Side-chain chemistry at a nanobody interface with peptidyl-tRNA hydrolase

This site on a eukaryotic peptidyl-tRNA hydrolase posed a problem of mixed chemistry. Acidic side chains lay among nonpolar ones across helices, strands and loops, so a binder had to cover greasy surface while compensating any charges it stripped of water. All structures and binding effects described here were computed, not measured.

Target sequence: MSNIVQYIVVRSDLRSALNWPMGAVIAQCCHAATAVMHLNAGDSDTVEYLNDLDNMHKVVLEAKDEAALVKLSEKLKENEIKHKLWIEQPENIPTCIALKPYVKDTVHKYVKNFKLLKA

Starting nanobody sequence: EVQLVESGGGVVQPGGSLRLSCAASGFTISKYYMYWYRQAAGIERELIAYISLWDFTYYVDSVKGRFTISRDNSENTMYLQMNSLRAEDTGLYYCARLPSHTASFAGRPYSEFLYWGQGTLVTVSS

Structure prediction before any mutation:
């Protein structure tokens, strides 16, 4: 499948309001992505995504705050879209969502209103 | 200096209500995630609830629907309204503030999770 992508949605307010260093924010995305891949290792989209390791495609989007991220997770759960909502310790707060790999058009409607993460 | 002082604990019968207060000094509570924890005898402190700097609230399942976290920014004070109290709610209640960030990317554990109050005791007994 040439159109398999992994969407990642991370809170932009970790930097802008909570003053998290960039490395900590990047780690959130890595945590969520690693976890969702493990949890969905048997999934056919995941297997196909991993068959071409040099050409994996991720799209990183931003959510403005915790409420936006939680709302997205609830919507994805209601529609049985496999994802991981990462809860960072010791803060005990959600920071990032990673979807499992999907054919892009399958999940575009859930993420279309989130903008690409910029610095 | 950052200080947190809890108050409002006491003895109450099952089904009763209490309102806990957390008076903060040395910082502005509206700029931080603020937390309530409780500790029953012989176990670790457990998270009960938090309120974000954007007023998003979170509750663990055991208290959801019975407890309400809030804050009064003009008094720099956070509250926990506890209704329909049960015997398992008995414990020492702490408020807490996290630092700006603890360091998930650095791989180092921080030995101090932060600023804690001294606690206020809640006893639910018949």

Residues are numbered sequentially along each chain, without an antibody numbering scheme. CDR1, CDR2 and CDR3 are the nanobody's binding loops, and residues belong to the nanobody unless identified as the target's.

Trial 1. The mutation p.Leu53Ser replaced a CDR2 leucine that rested against Leu18 in a target helix. The model said that it weakened the interface, and the starting design was kept. The variant could not be placed reliably on the target, so its contacts were unknown. A small polar serine was probably a poor cover for the target's nonpolar leucine.

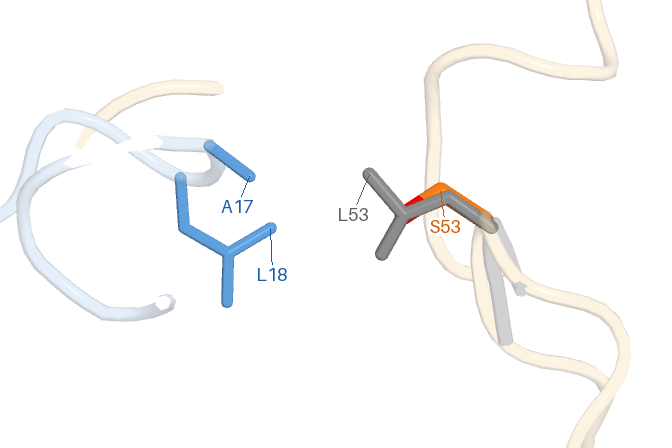
The p.Leu53Ser variant is laid onto the earlier pose near target Ala17 and Leu18, with the old side chain gray, the new one orange and target residues blue. In every panel, a dashed line is a polar contact in that particular model; some don't hold up in repeat predictions, and the text doesn't count them.

Trial 2. In p.Trp54Gln/p.His101Lys, the outgoing CDR2 tryptophan had hydrogen-bonded to target Asp13, and the CDR3 histidine had lain against target Trp20 and Ala24. Predicted recognition was greatly improved over the starting design, and both mutations were carried forward. Gln54 kept the hydrogen bond and added contact with target Asp65. Lys101 retained the histidine's partners and formed salt bridges with target Glu88 and Glu91. A flexible cation plausibly suited those glutamates, although this trial could not divide the credit.

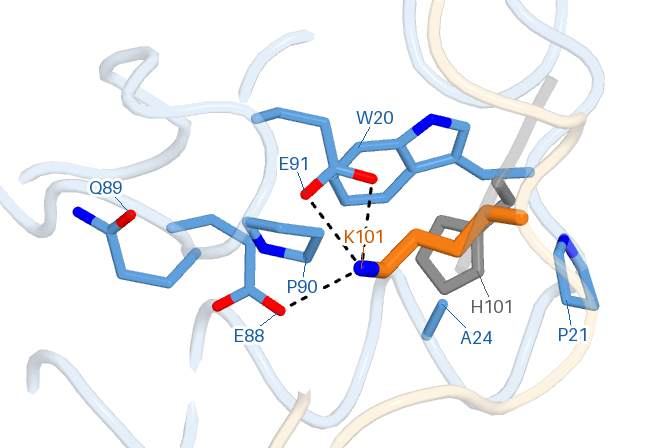
The p.His101Lys mutation is shown with target Trp20, Ala24, Glu88 and Glu91.

Trial 3. The pair p.Leu53Ala/p.Tyr110Ala shortened Leu53, which now touched target Ala17 and Leu18, and CDR3 Tyr110, which hydrogen-bonded to target Gln89. The variant was predicted to be a worse binder than the best design so far and was set aside. Ala53 made no lasting contact, while Ala110 lay against target Pro90 without the hydrogen bond. Either loss could have contributed.

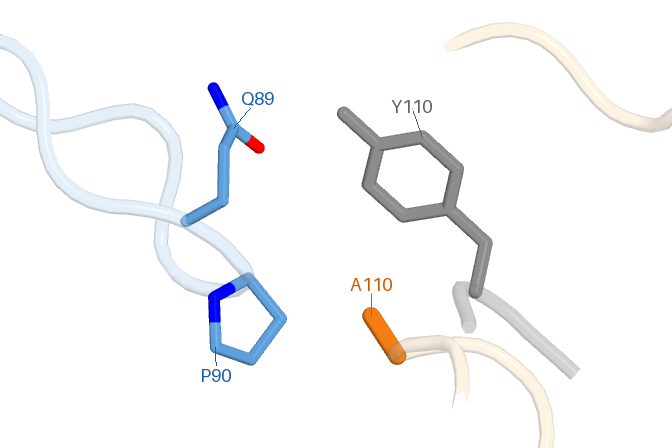
The p.Tyr110Ala mutation is shown beside target Gln89 and Pro90.

Trial 4. Both halves of p.Tyr50Ser/p.Gln54Ala fell in CDR2. Tyr50 had hydrogen-bonded to target Glu66 and packed against it and target Ile93, while Gln54 had engaged target Asp13 and Asp65. The computed effect on binding was strongly negative, and neither mutation was kept. No trustworthy pose emerged, but removing two hydrogen-bonding side chains, one with a broad ring, probably left this loop poorly supported.

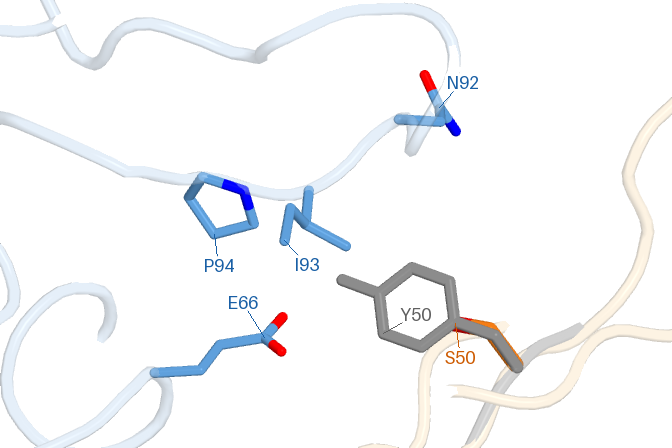
The p.Tyr50Ser mutation is overlaid on the earlier pose near target Glu66, Asn92, Ile93 and Pro94.

Trial 5. The mutation p.Ser100Pro changed a CDR3 serine that by then had no steady contact with the target. With it, the binder was predicted to grip better, and this became the best design so far. Pro100 made no steady contact either, so contacts did not explain the gain. Proline restricts backbone rotation and may have helped hold the loop in a shape suited to binding.

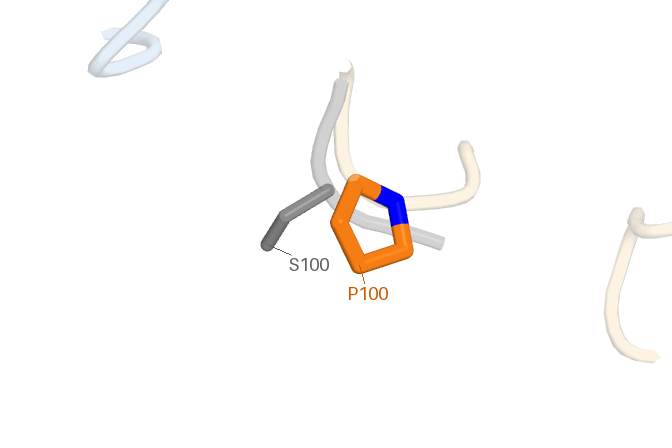
The p.Ser100Pro mutation is shown with no target residue close enough to draw.

Trial 6. The CDR3 pair p.Leu98Phe/p.Tyr110Phe altered a leucine that touched target Glu91 and a tyrosine that now rested on target Pro90. The model said that the pair strengthened the interface, and both were carried forward. Phe98 reached target Pro90 as well as Glu91, and Phe110 stayed on that proline. Aromatic faces pack well against proline rings, which offered a likely reason, though neither mutation was tested alone.

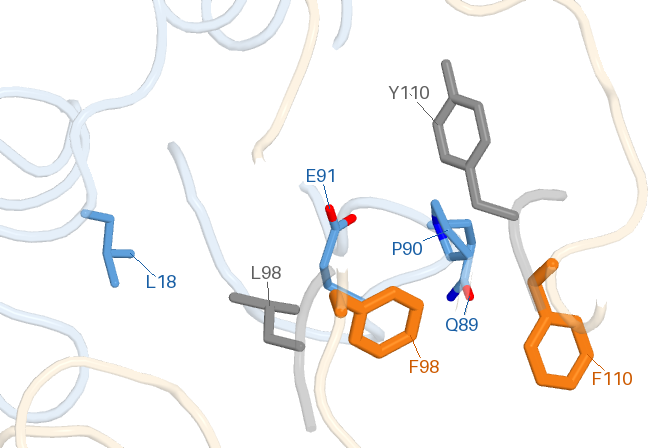
The p.Leu98Phe/p.Tyr110Phe pair is shown with target Leu18, Gln89, Pro90 and Glu91.

Trial 7. In p.Phe98Ser/p.Ala103Tyr, the ring against target Pro90 and Glu91 was replaced, along with a CDR3 alanine that had no regular partner. Predicted recognition was poorer than in the best design so far, which was retained. Ser98 lost contact, whereas Tyr103 met target Pro21 and Gly23. Elsewhere, Tyr37 hydrogen-bonded to target Asn92, Lys101 touched target Ala24, and Phe113 touched target Pro90. These additions may have been worth less than the lost ring, although the new tyrosine could have carried its own cost.

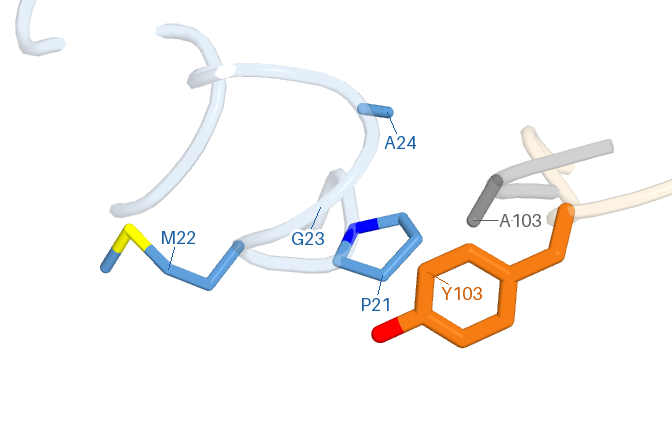
The p.Ala103Tyr mutation is shown near target Pro21, Met22, Gly23 and Ala24.

Trial 8. The pair p.Leu53Val/p.Lys101Asn changed the leucine on target Ala17 and Leu18, and the lysine that lay along target Trp20 and Pro21 while pairing with target Glu88 and Glu91. The variant was modelled as a worse binder than the best design so far and was dropped. Val53 reached only target Leu18, and Asn101 merely grazed target Trp20 and Pro21. Thr102 gained a hydrogen bond to target Glu91 and Phe113 met target Pro90, apparently too little to offset the lost charge and reach.

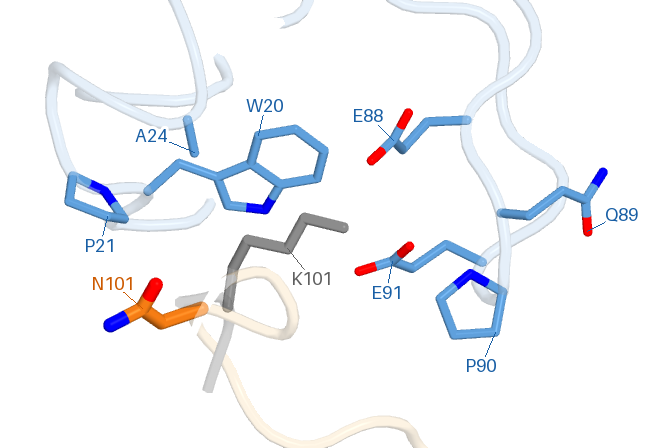
The p.Lys101Asn mutation is shown with target Trp20, Pro21, Glu88 and Glu91.

Trial 9. The mutation p.Phe105Val replaced a CDR3 ring that had no persistent target contact. Its predicted effect on binding was about neutral, and Phe105 was kept. Val105 likewise found no partner, though Ala103 now touched target Pro21. The ring seemed to contribute little to the interface.

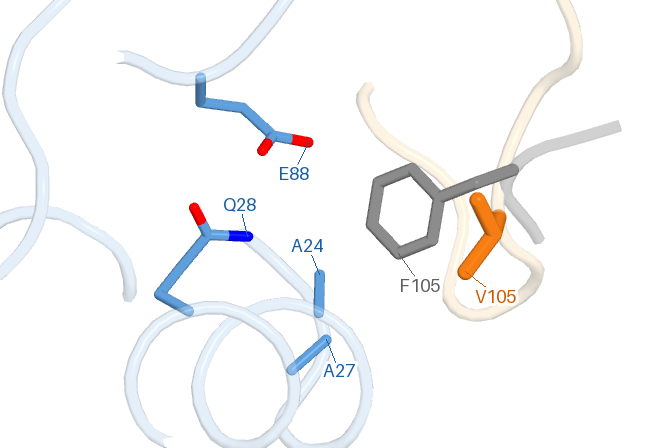
The p.Phe105Val mutation is shown near target Ala24, Ala27, Gln28 and Glu88.

Trial 10. The pair p.Tyr50Ser/p.Lys101Arg changed the tyrosine on target Glu66 and Ile93, and the lysine bridging target Glu88 and Glu91. With these mutations, the binder was expected to grip far worse, and neither was adopted. Arg101 preserved both salt bridges, but Ser50 had no stable contact and Gln54 lost its hydrogen bond to target Asp13. Because the charge pairing survived, CDR2 was the likelier source of the decline.

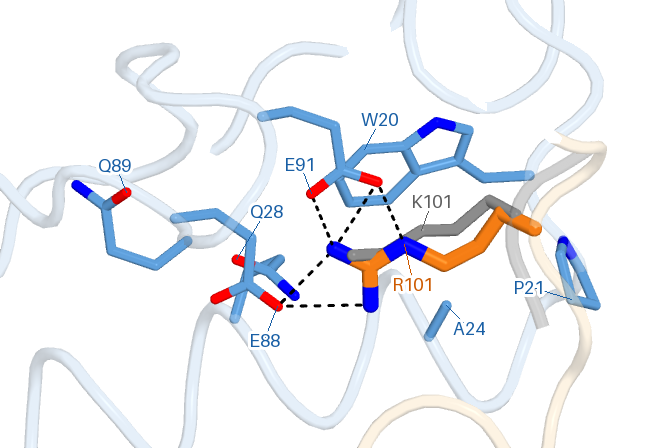
The p.Lys101Arg mutation is shown with target Trp20, Pro21, Glu88 and Glu91.

Trial 11. The single mutation p.Lys101Gly replaced the residue spanning target Trp20, Pro21, Glu88 and Glu91. The model said that this weakened the interface, so lysine stayed. Gly101 only brushed the target and formed no salt bridges, while Ala103 picked up target Ala24. This trial isolated position 101, where lost charge and packing probably mattered, perhaps along with glycine's extra flexibility.

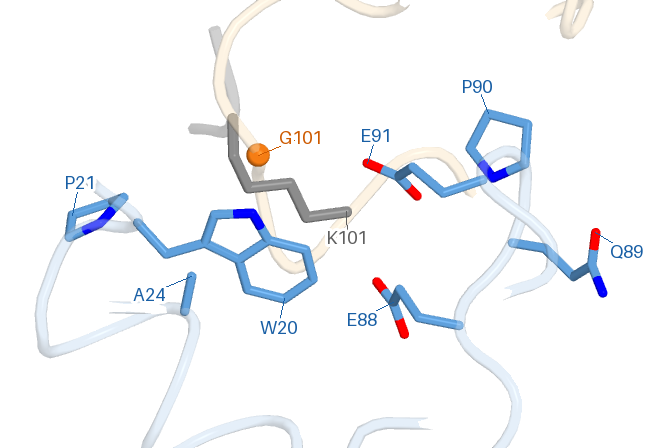
The p.Lys101Gly mutation is shown among target Trp20, Pro21, Glu88 and Glu91.

Trial 12. In p.Tyr33Glu/p.Thr102Phe, the CDR1 tyrosine had hydrogen-bonded to target Arg11 and Glu66 and packed against target Leu18 and Ile93. The CDR3 threonine had only skimmed target Pro21. Predicted recognition was far poorer than in the best design so far, and the pair was discarded. The binding pose was uncertain. Glutamate plausibly sacrificed ring packing and brought a like charge near target Glu66, though the bulk of Phe102 may also have interfered.

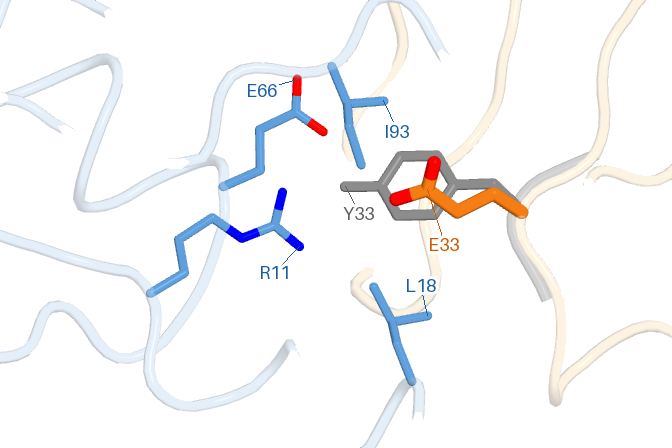
The p.Tyr33Glu mutation is overlaid on the earlier pose near target Arg11, Leu18, Glu66 and Ile93.

Trial 13. The mutation p.Phe105Pro again changed the CDR3 phenylalanine that lacked a steady partner. The variant was predicted to be about as good a binder as the best design so far, which remained in place. Pro105 made no lasting contact either, suggesting that this position tolerated a constrained backbone as well as a smaller side chain.

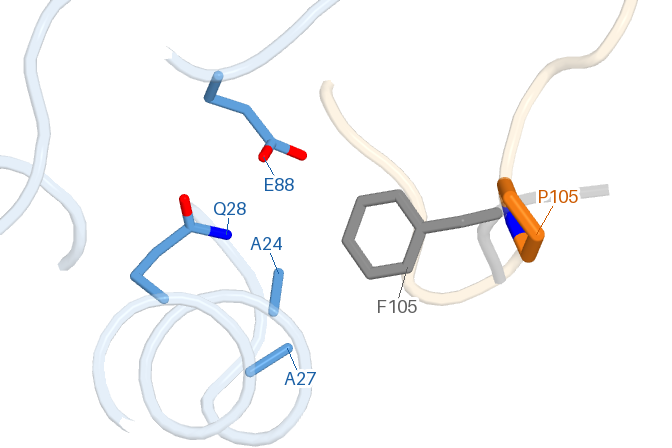
The p.Phe105Pro mutation is shown near target Ala24, Ala27, Gln28 and Glu88.

Trial 14. The pair p.Lys31Trp/p.Phe56Asn replaced a CDR1 lysine that grazed target Ala17 and Leu18, and a CDR2 ring that covered Glu66, Ala67 and Val70 on a target helix. The computed effect on binding was strongly negative, and the pair was dropped. Trp31 remained as peripheral as the lysine, Asn56 scarcely reached target Ala67, and Gln54 lost hold of target Asp13 and Asp65. Uncovering the helix was the more likely cause, since a short amide cannot supply a ring's nonpolar surface.

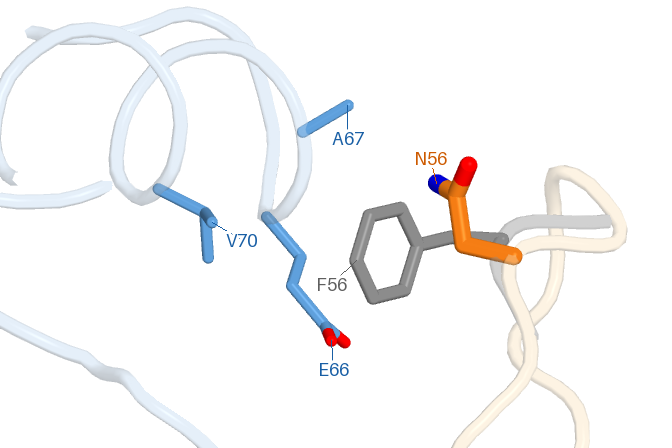
The p.Phe56Asn mutation is shown beside target Glu66, Ala67 and Val70.

Trial 15. In p.Tyr50Gln/p.Ala103Met, the tyrosine had engaged target Glu66 and Ile93, while the alanine had no steady contact. With both changed, the binder was predicted to grip about the same, and neither was carried forward. Gln50 hydrogen-bonded to the backbone and side chain of target Asn92, and Met103 covered target Pro21, Gly23 and Ala24. Tyr33 added packing against target Glu66 and Lys101 against target Ala24, but Gln54 lost both its partners. Gains may have balanced losses, so glutamine alone was not shown to equal tyrosine.

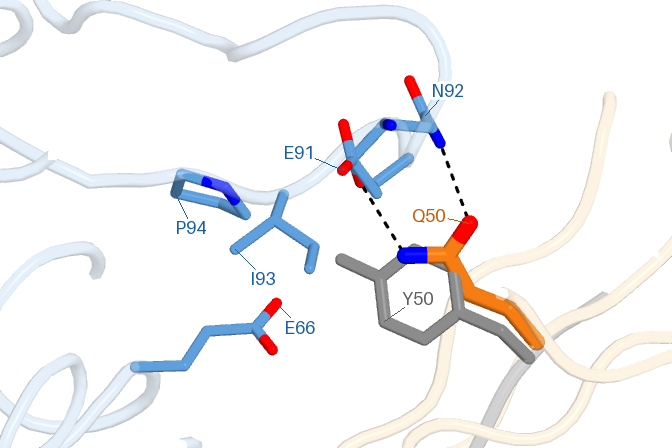
The p.Tyr50Gln mutation is shown with target Glu66, Asn92 and Ile93.

Trial 16. The pair p.Tyr50Ser/p.Lys101His replaced the tyrosine against target Glu66 and Ile93, and the lysine paired with target Glu88 and Glu91. The model said that it greatly weakened the interface, and it was not kept. Ser50 found no steady partner, and Gln54 lost target Asp13 and Asp65. His101 touched target Trp20 and Glu88 and hydrogen-bonded to target Glu91, but formed no salt bridge, consistent with a mostly uncharged histidine. Both loops probably suffered.

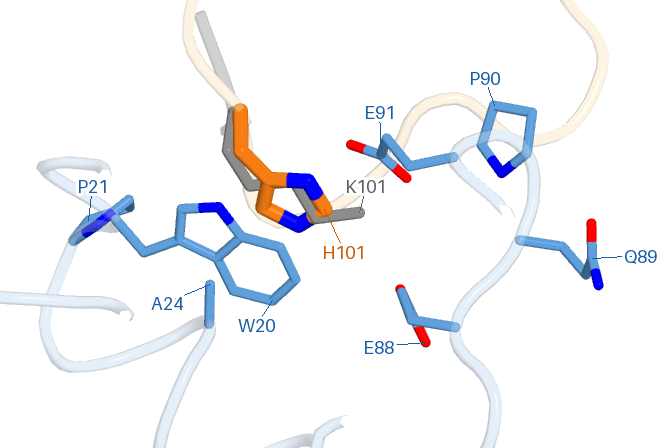
The p.Lys101His mutation is shown with target Trp20, Pro21, Glu88 and Glu91.

The overall best design came from trial 6 and carried p.Trp54Gln/p.Leu98Phe/p.Ser100Pro/p.His101Lys/p.Tyr110Phe. It was predicted to bind far better than the starting design, and its interface was modelled with confidence.

Final nanobody sequence: EVQLVESGGGVVQPGGSLRLSCAASGFTISKYYMYWYRQAAGIERELIAYISLQDFTYYVDSVKGRFTISRDNSENTMYLQMNSLRAEDTGLYYCARFPPKTASFAGRPFSEFLYWGQGTLVTVSS

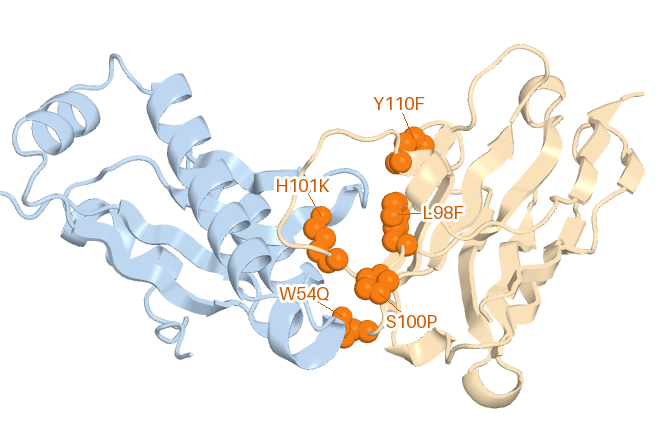
The whole final complex is shown with the target pale blue, the binder pale orange and side chains that differ from the start as orange spheres.

Against this target, the predictions favored broad nonpolar side chains combined with well-placed polar groups. Tyr33 and Tyr50 offered both, covering target Ile93 while hydrogen-bonding to target Glu66. Leu53 suited target Ala17 and Leu18, Phe56 covered the helix bearing target Val70, and Gln54 supplied an amide for target Asp13. Tyr35 and framework Leu47 met target Glu91 and Asn92, respectively, but were never varied.

In CDR3, the predictions favored a long cation at 101 for target Glu88 and Glu91, aromatic rings at 98 and 110 around target Pro90, and proline at 100. Position 105 tolerated both replacements tried. The predictions argued against shortening Leu53 or removing the charge at 101. They most strongly disfavored variants with serine at 50, glutamate at 33 or asparagine at 56, although each of these was tested only alongside a second mutation.